Scientist: The target is a PqqD family protein from Pseudomonadota.

Its sequence is: MTVIQPTSRLRLGDQVSCQTVDDGAVVLMADSGQLYTCNETTGAFLARVDGRQTFSEIVASFVDEFEIDERTAREDLSELAGNLLDEGIIAPV

The starting minibinder is: RRYYSFYYEPLMWKLASVLYYLVKEGGEKYYEIAKKIRKKAGLPLPEEPEEYEEISPEQLKKIKKFVEKLANQ

The predicted pose of the binder on its target:
């Protein structure tokens, strides 16, 4: 299990394309051709993964936008980010 | 759940199979889209979709918009 540090900065993986479509997103792994469909919240997270924001900045942005409990947001986003890291969809800067 | 949970799910079909399906079932519009994507990406040979699961209508809607955007990049 990959643990995300609050000061970590995240980017999309090297061969990853992500496009917002409706209120979600689609991710393409260009090297394999694998596709994923994402719900609105996962799509919103991926839109914030820009190689410049830290994980804690992304969490704070989510708490503000989605009006959810900060502890819950941090826990859920940590799990999500860990899964996305394991898939290669995102990577540490 | 959709607003308060984070999820993503893989498609059973890869891009090459999706393009094959869209051209065959979705009409001539997707022939031009698939041609542009294949030219840019150097895709492997098309594969027929797997028989295990069909793409859900919601996934298909998102995928159609995605390939349209991808073709225009």
């Amino acid at each position: 299990m990959t643990v995300i540090q609050p000061t970590s900065r995240l980017r999309l993986g090297d061969q990853v394309s992500c496009q917002t479509v409706d209120d979600g997103a689609v991710v393409l792994m260009a090297d394999s051709g694998q596709l994923y469909t994402c719900n609105e919240t996962t799509g919103a997270f991926l839109a914030r993964v820009d190689g410049r924001q830290t994980f804690s900045e992304i969490v704070a942005s989510f708490v503000d936008e989605f009006e959810i409990d900060e502890r819950t947001a941090r826990e859920d986003l940590s799990e999500l980010a860990g899964n996305l890291l394991d898939e290669g969809i995102i990577a540490p800067v | 759940r959709r607003y308060y949970s984070f999820y993503y799910e893989p498609l059973m079909w890869k891009l090459a199979s999706v393009l094959y399906y869209l051209v065959k079932e979705g009409g001539e519009k997707y022939y031009e889209i698939a041609k542009k994507i294949r030219k840019k990406a150097g895709l492997p040979l098309p594969e027929e979709p797997e028989e295990y699961e069909e793409i859900s209508p919601e996934q298909l809607k998102k995928i159609k918009k995605f390939v349209e955007k991808l073709a225009n990049q």

All the structures and binding effects here come from computation, with nothing measured. In the first round, what does changing the binder's Lys14 to Asp do?

Colleague: It is computed to be unfavorable, so the starting design remains the incumbent. Both side chains rest against the target's Gly33 from a binder loop. The substitution shortens the side chain and reverses its charge, but the contacts don't explain the loss.

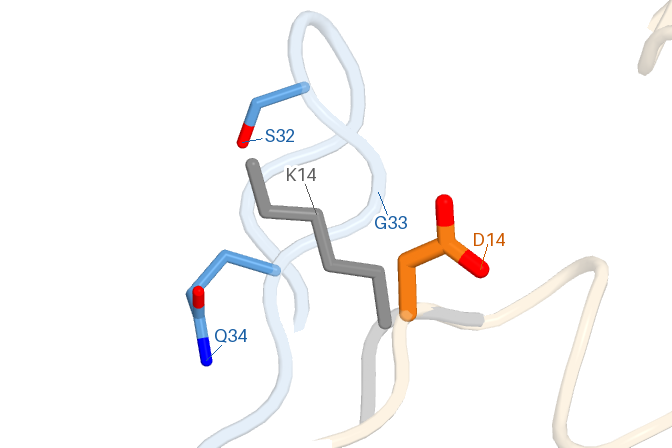
Lys14 to Asp near Ser32, Gly33 and Gln34, with the old side chain in gray, the new one in orange and target residues in blue. The close-ups each come from a single predicted structure, whose polar contacts are dashed; only those that persist from model to model count as bonds in the text.

Scientist: What about Lys62 to Gln, in the binder's third helix?

Colleague: That comes out behind in the prediction and is dropped. Gln lies against the target's Val21 just as Lys does. Losing a positive charge near the target's Asp22 and Asp23 might matter, though Lys62 forms no salt bridge in this design.

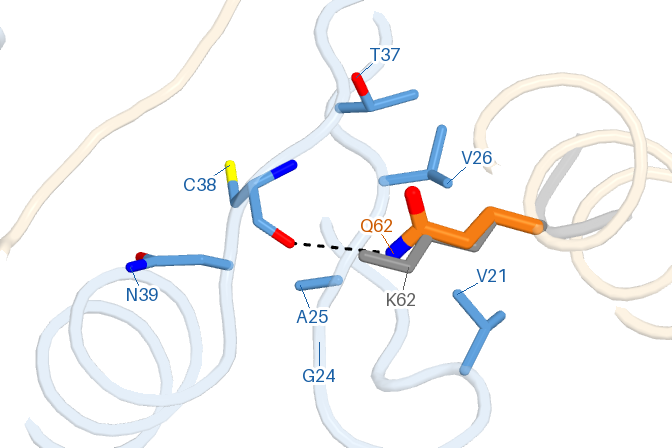
Lys62 to Gln, with target residues including Val21, Val26 and Thr37.

Scientist: Next come Tyr3 to Ala, Phe6 to Asp and Glu9 to Met together.

Colleague: The trio underperforms in silico and isn't kept. Phe6, in the binder's opening loop, normally nestles among the target's Thr41, Phe62, Asp76, Leu77 and Leu80. Asp instead puts a negative charge beside Asp76, in a largely hydrophobic pocket. Position 3 loses the target's Glu40, and position 9 loses its backbone pairing with Thr37. The binder shifts, its Arg1 finding new contacts while its Tyr7 loses its backbone pairing with the target's Asn39. Asp6 is a plausible culprit, but it isn't isolated.

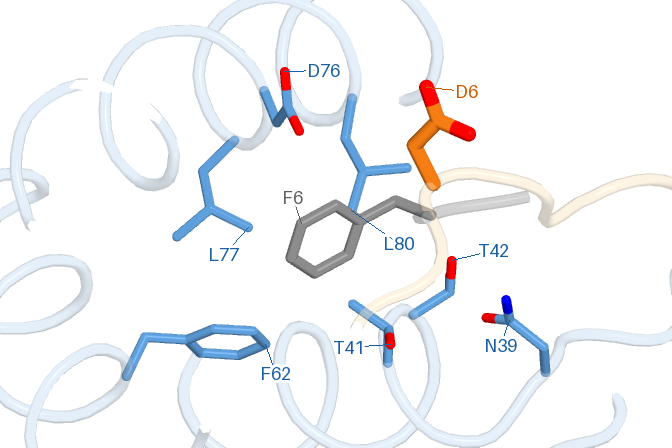
Phe6 to Asp among the target's Thr41, Phe62, Asp76, Leu77 and Leu80.

Scientist: And Met12 to Gly, Lys14 to Asp and Lys69 to Phe?

Colleague: They come out level in the prediction, so the incumbent stays. Loop position 12 has no lasting hold on the target either way, and Asp14 still meets the target's Gly33. In the third helix, Phe69 trades a hydrogen bond to the target's Thr20 backbone for contact with Gln19. Since Asp14 is unfavorable alone, the other substitutions may offset it.

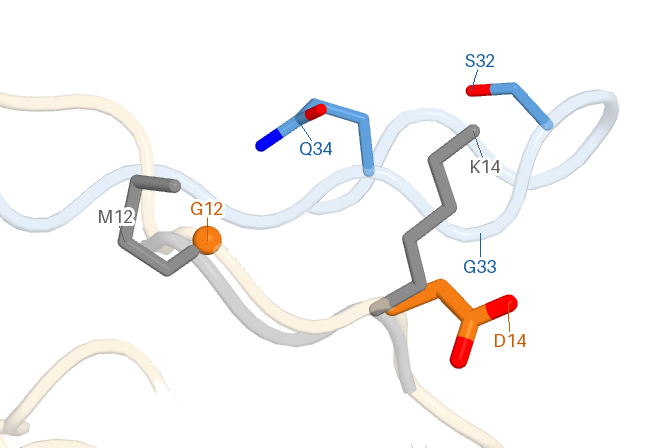
Lys14 to Asp and Met12 to Gly, with the target's Ser32, Gly33 and Gln34.

Scientist: How does Leu15 to Asp fare, in the binder's first helix?

Colleague: It is computed to be strongly unfavorable and is discarded. Leu15 sits against the target's Leu28 and Leu35, with a backbone hydrogen bond to Gly33. With Asp, the binder can't be placed reliably. Burying a charge against leucines would be costly, which is the likely reason.

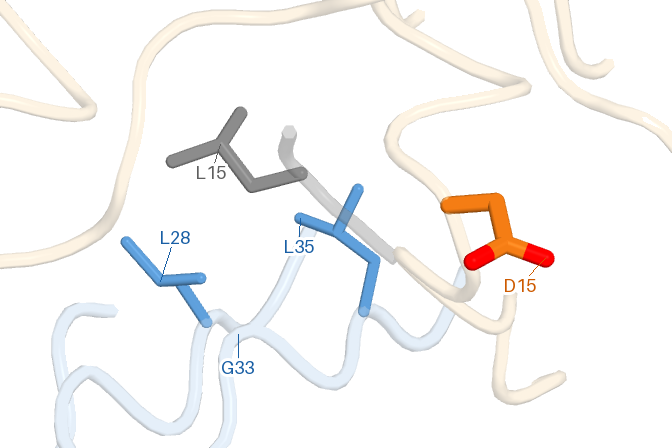
Leu15 to Asp, overlaid on the earlier design's pose, with the target's Leu28, Gly33 and Leu35.

Scientist: What happens with Ser5 to Gly, in the opening loop?

Colleague: The computed effect is neutral, and Ser stays. The hydrogen bonds to the target's Asn39 and Thr41 use this residue's backbone, so Gly makes them too. Elsewhere, the binder's Arg1 engages the target's Glu65, while its Tyr8 loses touch with the target's Glu87.

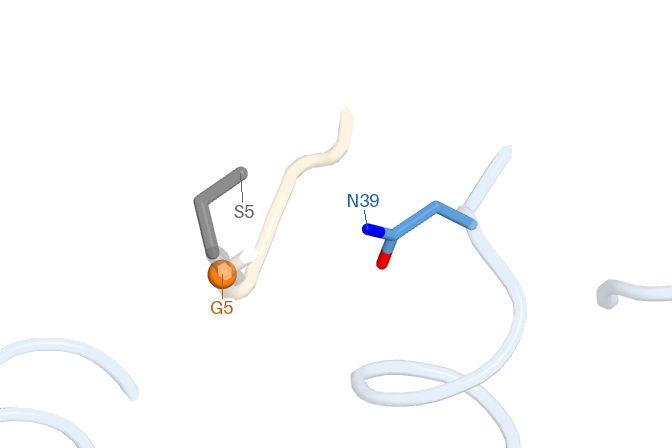
Ser5 to Gly beside the target's Asn39.

Scientist: And Ile63 to Val, in the third helix?

Colleague: It roughly ties in silico and isn't adopted. Ile63 fits against the target's Val26, Leu35 and Thr37. Val, one carbon smaller, only grazes them, so a little looseness seems tolerable here.

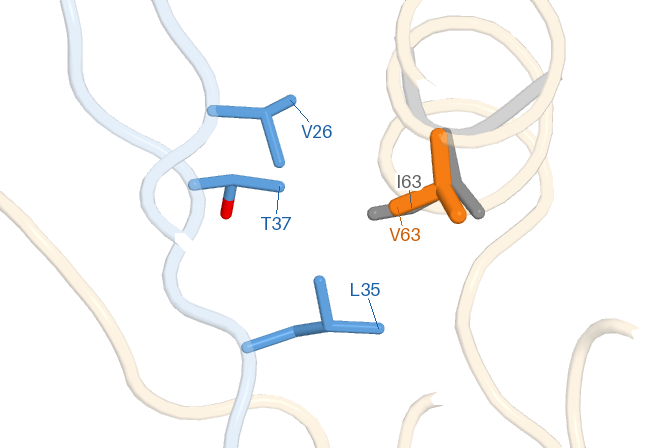
Ile63 to Val facing the target's Val26, Leu35 and Thr37.

Scientist: What about Tyr8 to Ile, Leu11 to Ala and Ala41 to Leu?

Colleague: This set comes out ahead in the prediction and becomes the incumbent. On the binder's strand, Tyr8 reaches the target's Tyr36, Cys38, Thr42, Leu80, Asn83, Leu84 and Glu87, whereas Ile keeps only Tyr36 and Cys38. Ala11 gives up Tyr36 and Thr37 but retains its backbone hydrogen bonds to Gln34 and Leu35. Leu41, in the binder's second helix, brushes the target's Leu28.

Contact shrinks overall, so it doesn't explain the gain. Ile's branched side chain suits a strand, and smaller residues may let the backbones settle together, but no single substitution can take the credit.

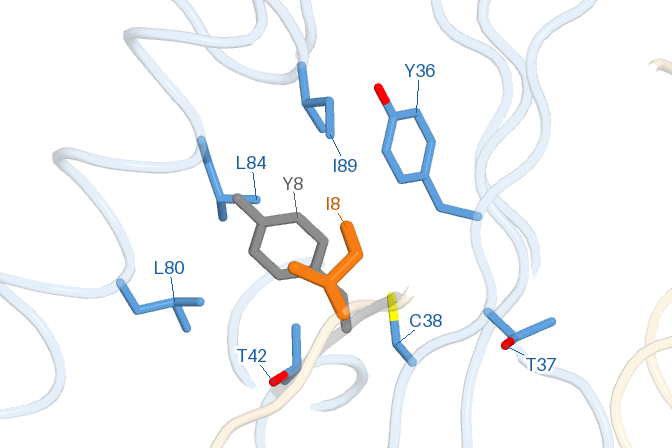
Tyr8 to Ile, with target residues including Tyr36, Cys38, Leu80 and Leu84.

Scientist: Building on that, what does Ala11 to Lys do?

Colleague: It underperforms badly in silico, so Ala stays. The loop's backbone hydrogen bonds to the target's Gln34 and Leu35 disappear, and Lys hardly reaches Leu35. The binder's Gln59, Lys62 and Ile63 also lose contacts with the target's Thr37 or Leu35. Since Leu can preserve those backbone bonds, the trouble is probably charge or length more than bulk.

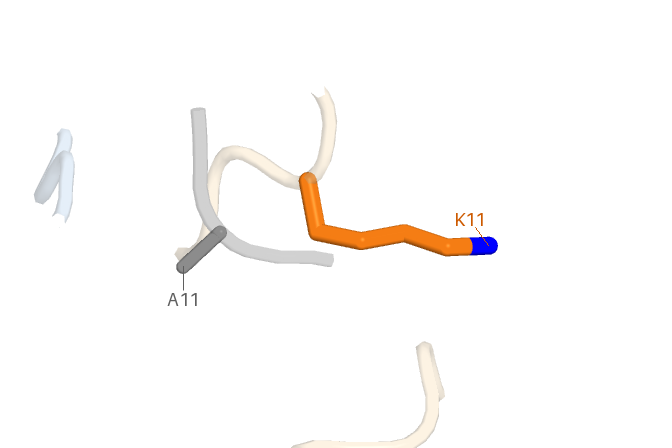
Ala11 to Lys, with the old binder overlaid on the new pose and no target residue near enough to draw.

Scientist: Next are Pro10 to Lys, Tyr31 to Lys and Lys62 to Leu.

Colleague: Together they make little computed difference and aren't kept. On the strand, Lys10 retains Pro's contact with the target's Tyr36 and adds Gln34. Position 31, in the second helix, stays off the interface. Leu62 loses a hydrogen bond to the target's Cys38 backbone but keeps Val21 and Thr37 and adds Asp22. So a positive charge there isn't indispensable, at least in this combination.

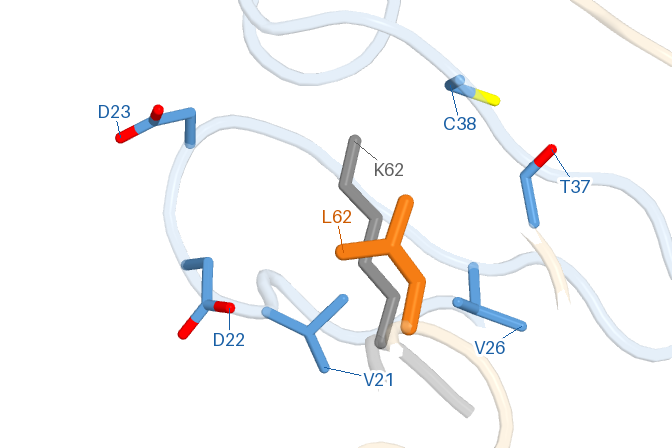
Lys62 to Leu near the target's Val21, Asp22 and Thr37.

Scientist: How about Leu15 to Ile, Leu43 to Val and Phe66 to Val?

Colleague: They come out far behind in the prediction and are dropped. Ile15 keeps Leu's contacts, and loop position 43 skims the target's Ala30 either way. Phe66, in the third helix, spans the target's Gln19, Val26, Leu28 and Leu35, but Val falls short of both leucines. The binder's Gln59 and Lys62 also let go of the target's Thr37. An underfilled hydrophobic patch is a reasonable guess, though the other substitutions may contribute.

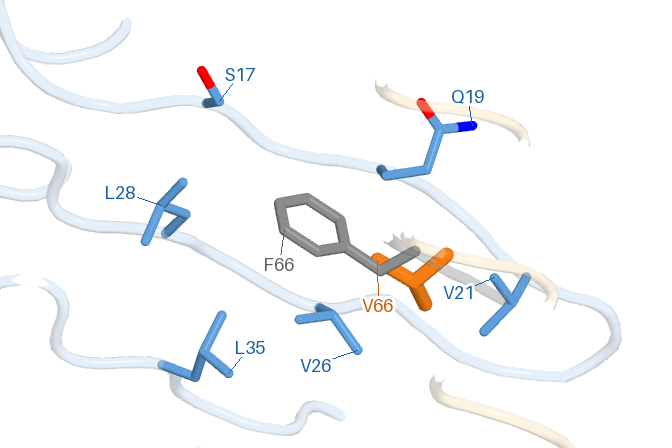
Phe66 to Val, with target residues including Gln19, Val26, Leu28 and Leu35.

Scientist: And Arg1 to Lys, at the binder's tip?

Colleague: That is computed to be about neutral, leaving Arg in place. Neither residue holds on to the target consistently in this design, and the positive charge is conserved.

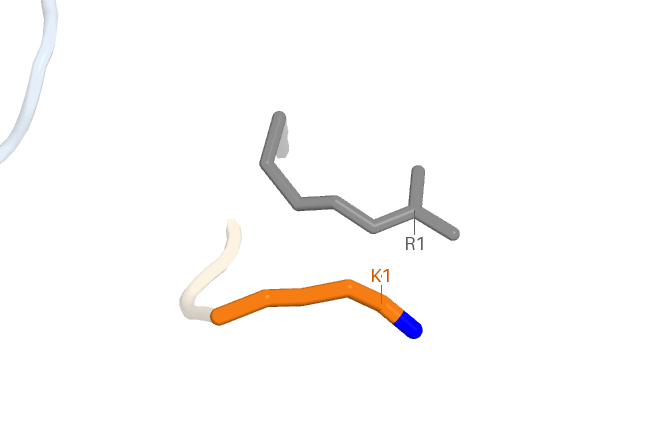
Arg1 to Lys, with the old binder overlaid on the new pose and no target residue within drawing range.

Scientist: What do Leu15 to Phe, Gln59 to Met and Phe66 to Met do?

Colleague: They underperform by a wide margin in silico, and the incumbent stands. Phe15 keeps the same target partners as Leu. In the third helix, Met59 still touches the target's Thr37 but loses Gln's hydrogen bond, and Met66 misses Leu35. The binder's Lys62 and Ile63 lose contacts too. All the replacements are hydrophobic, so shape or that hydrogen bond probably matters, though their effects can't be separated.

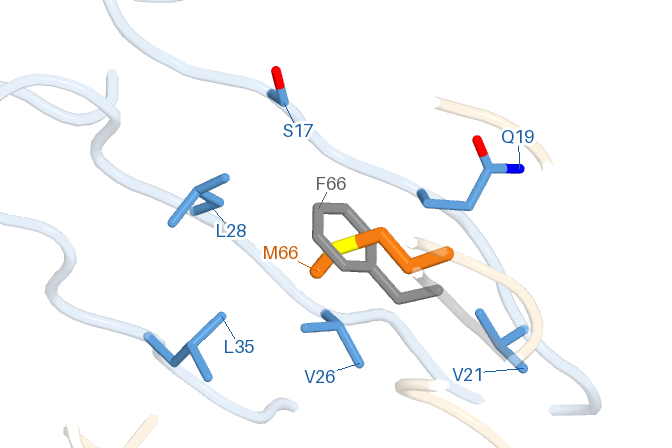
Phe66 to Met, with target residues including Gln19, Val26, Leu28 and Leu35.

Scientist: What about Ser5 to Gly on the current incumbent?

Colleague: Here it is computed to be favorable, and it is carried forward. The backbone hydrogen bonds to the target's Asn39 and Thr41 persist, and the binder's Arg1 gains a salt bridge and backbone pairing with the target's Glu65. Gly's flexibility may help the loop settle. Yet those Arg1 contacts also appear when this substitution ties on the starting design, so they aren't the whole explanation. The benefit seems to depend on the surrounding sequence.

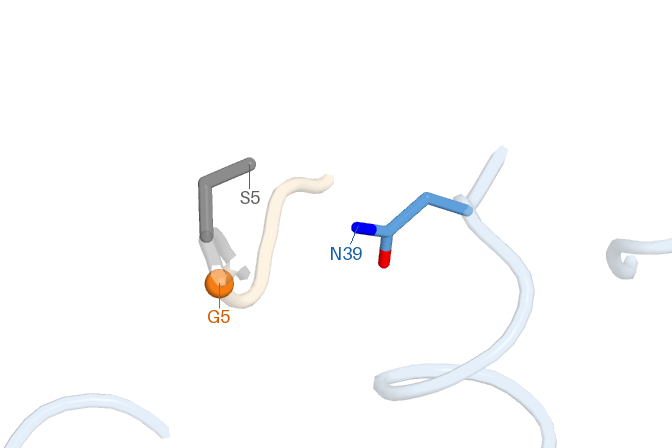
Ser5 to Gly next to the target's Asn39.

Scientist: Then Ile8 to Leu, Gln59 to Tyr and Lys62 to Ile?

Colleague: The combination comes out behind in the prediction and is set aside. Leu8 keeps the target's Tyr36 but swaps Cys38 for Leu84 and Ile89. Tyr59 touches Thr37 without Gln's hydrogen bond. Ile62 keeps Val21 but loses Thr37 and the salt bridge Lys now makes with the target's Asp23. The binder's Ile63 also slips off the target's Val26 and Thr37, suggesting a more loosely seated third helix.

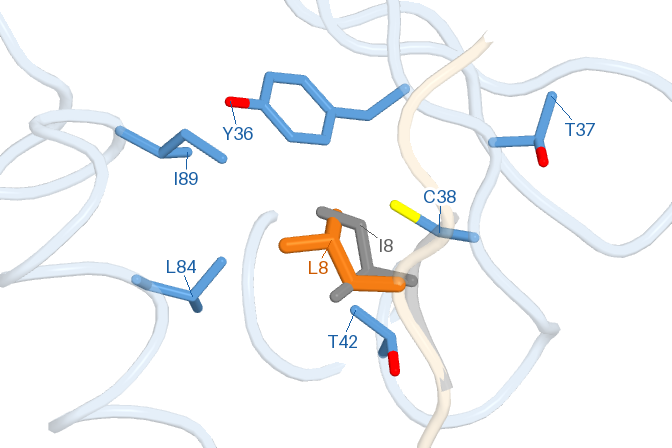
Ile8 to Leu, with target residues including Tyr36, Cys38, Leu84 and Ile89.

Scientist: How do Tyr3 to Ile, Ile8 to Val and Leu15 to Arg fare?

Colleague: They are computed to be severely unfavorable and aren't kept. No dependable binding arrangement emerges. In the incumbent, Tyr3 leans on the target's Ile68 and hydrogen bonds to Asp76, a bond Ile's side chain can't make. Val8 offers less surface to the target's Tyr36 and Cys38. Arg15 would bring a charge to the target's Leu28 and Leu35, echoing Asp15, so it is the leading suspect, though unproven.

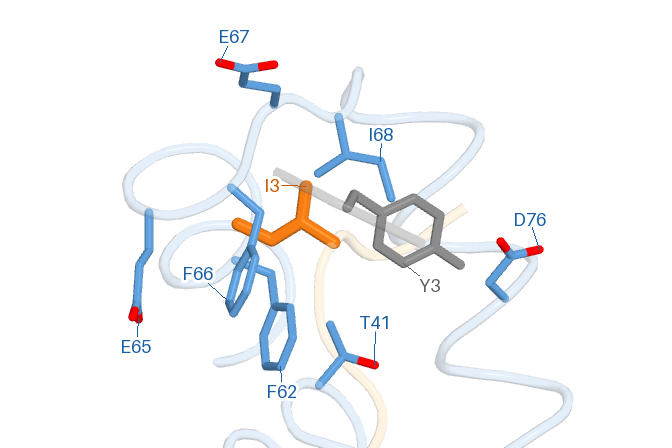
Tyr3 to Ile, overlaid on the earlier design's pose, with target residues including Phe62, Ile68 and Asp76.

Scientist: And Phe66 to His?

Colleague: It comes out well behind in the prediction, a large loss, so Phe stays. With His, the binder's position on the target becomes uncertain. His is aromatic but smaller and more polar, and probably can't replace Phe against the target's Val26, Leu28 and Leu35. This lone substitution supports the suspicions about Val and Met there.

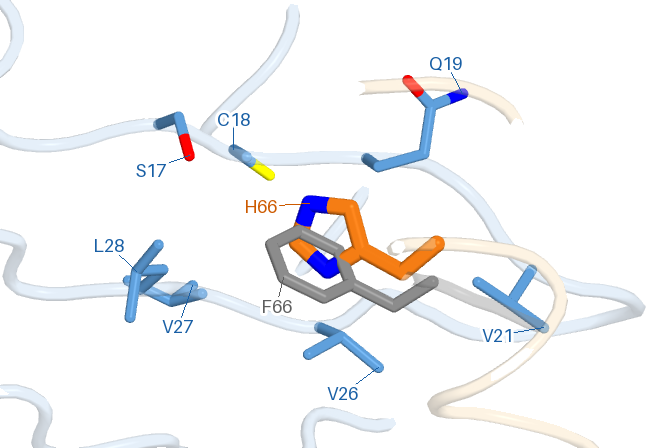
Phe66 to His, with target residues including Gln19, Val26 and Leu28.

Scientist: What does Ile63 to Met do?

Colleague: It underperforms in silico and is dropped. Met keeps the target's Val26 but loses Leu35 and Thr37, and the binder's Gln59 and Lys62 also leave Thr37. Given Val's earlier tie, this spot seems to prefer a compact, branched side chain to a long, flexible one.

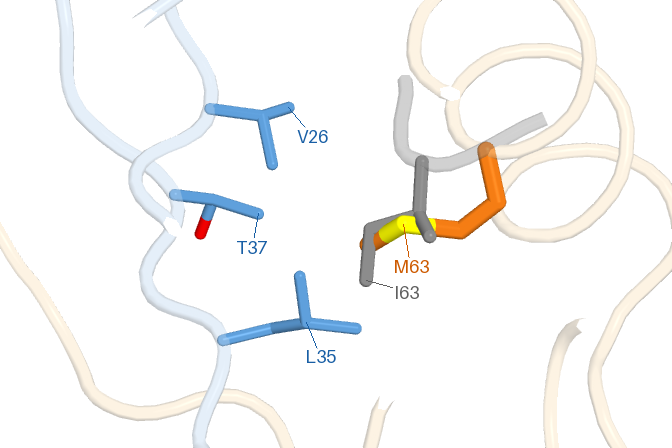
Ile63 to Met facing the target's Val26, Leu35 and Thr37.

Scientist: And Leu70 to Tyr, in the third helix?

Colleague: The prediction is essentially unchanged, so Leu remains. It only grazes the target's Leu28, while Tyr makes fuller contact there and reaches Ser17. Extra contact at this edge brings no clear computed benefit.

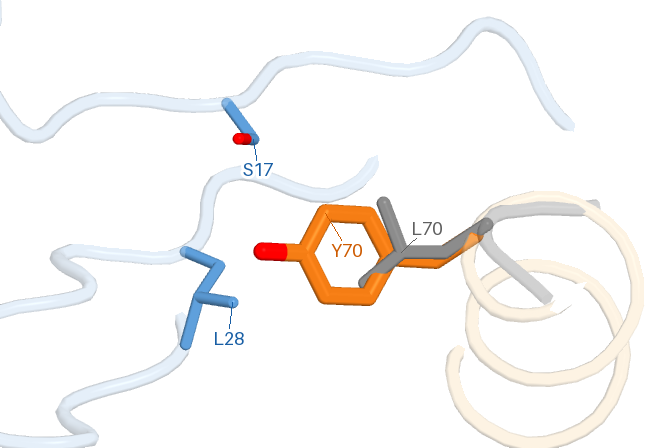
Leu70 to Tyr near the target's Ser17 and Leu28.

Scientist: Which design is best overall?

Colleague: The incumbent carrying Ser5 to Gly, Tyr8 to Ile, Leu11 to Ala and Ala41 to Leu. It comes out far ahead of the start in the prediction, with a confidently modelled interface.

Its sequence is: RRYYGFYIEPAMWKLASVLYYLVKEGGEKYYEIAKKIRKKLGLPLPEEPEEYEEISPEQLKKIKKFVEKLANQ

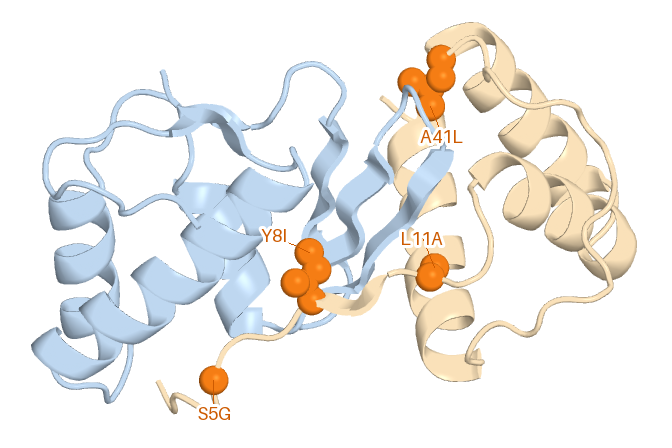
The whole final complex, with the target in pale blue, the binder in pale orange and side chains that differ from the start as orange spheres.

Scientist: So what does this target want from a binder?

Colleague: The predictions favor backbone hydrogen bonds running from binder positions 5 to 15 along the target's Gly33 to Thr42. Within that stretch, they favor Gly5 once Ile8, Ala11 and Leu41 are present, though those three are supported only as a set.

They also favor hydrophobic cover for the target's Val26, Leu28 and Leu35, from Leu15, a branched Ile or Val at 63, and Phe66. With less direct evidence, they favor Phe6 in the pocket by the target's Phe62, Leu77 and Leu80, Gln59 hydrogen bonding to the target's Thr37, and Lys at 14 and 62.

The things to avoid are charge at binder position 15, Lys at 11, Met at 63, smaller or more polar residues at 66, and probably an acid at 6. Added contact alone is no guarantee of better predicted binding.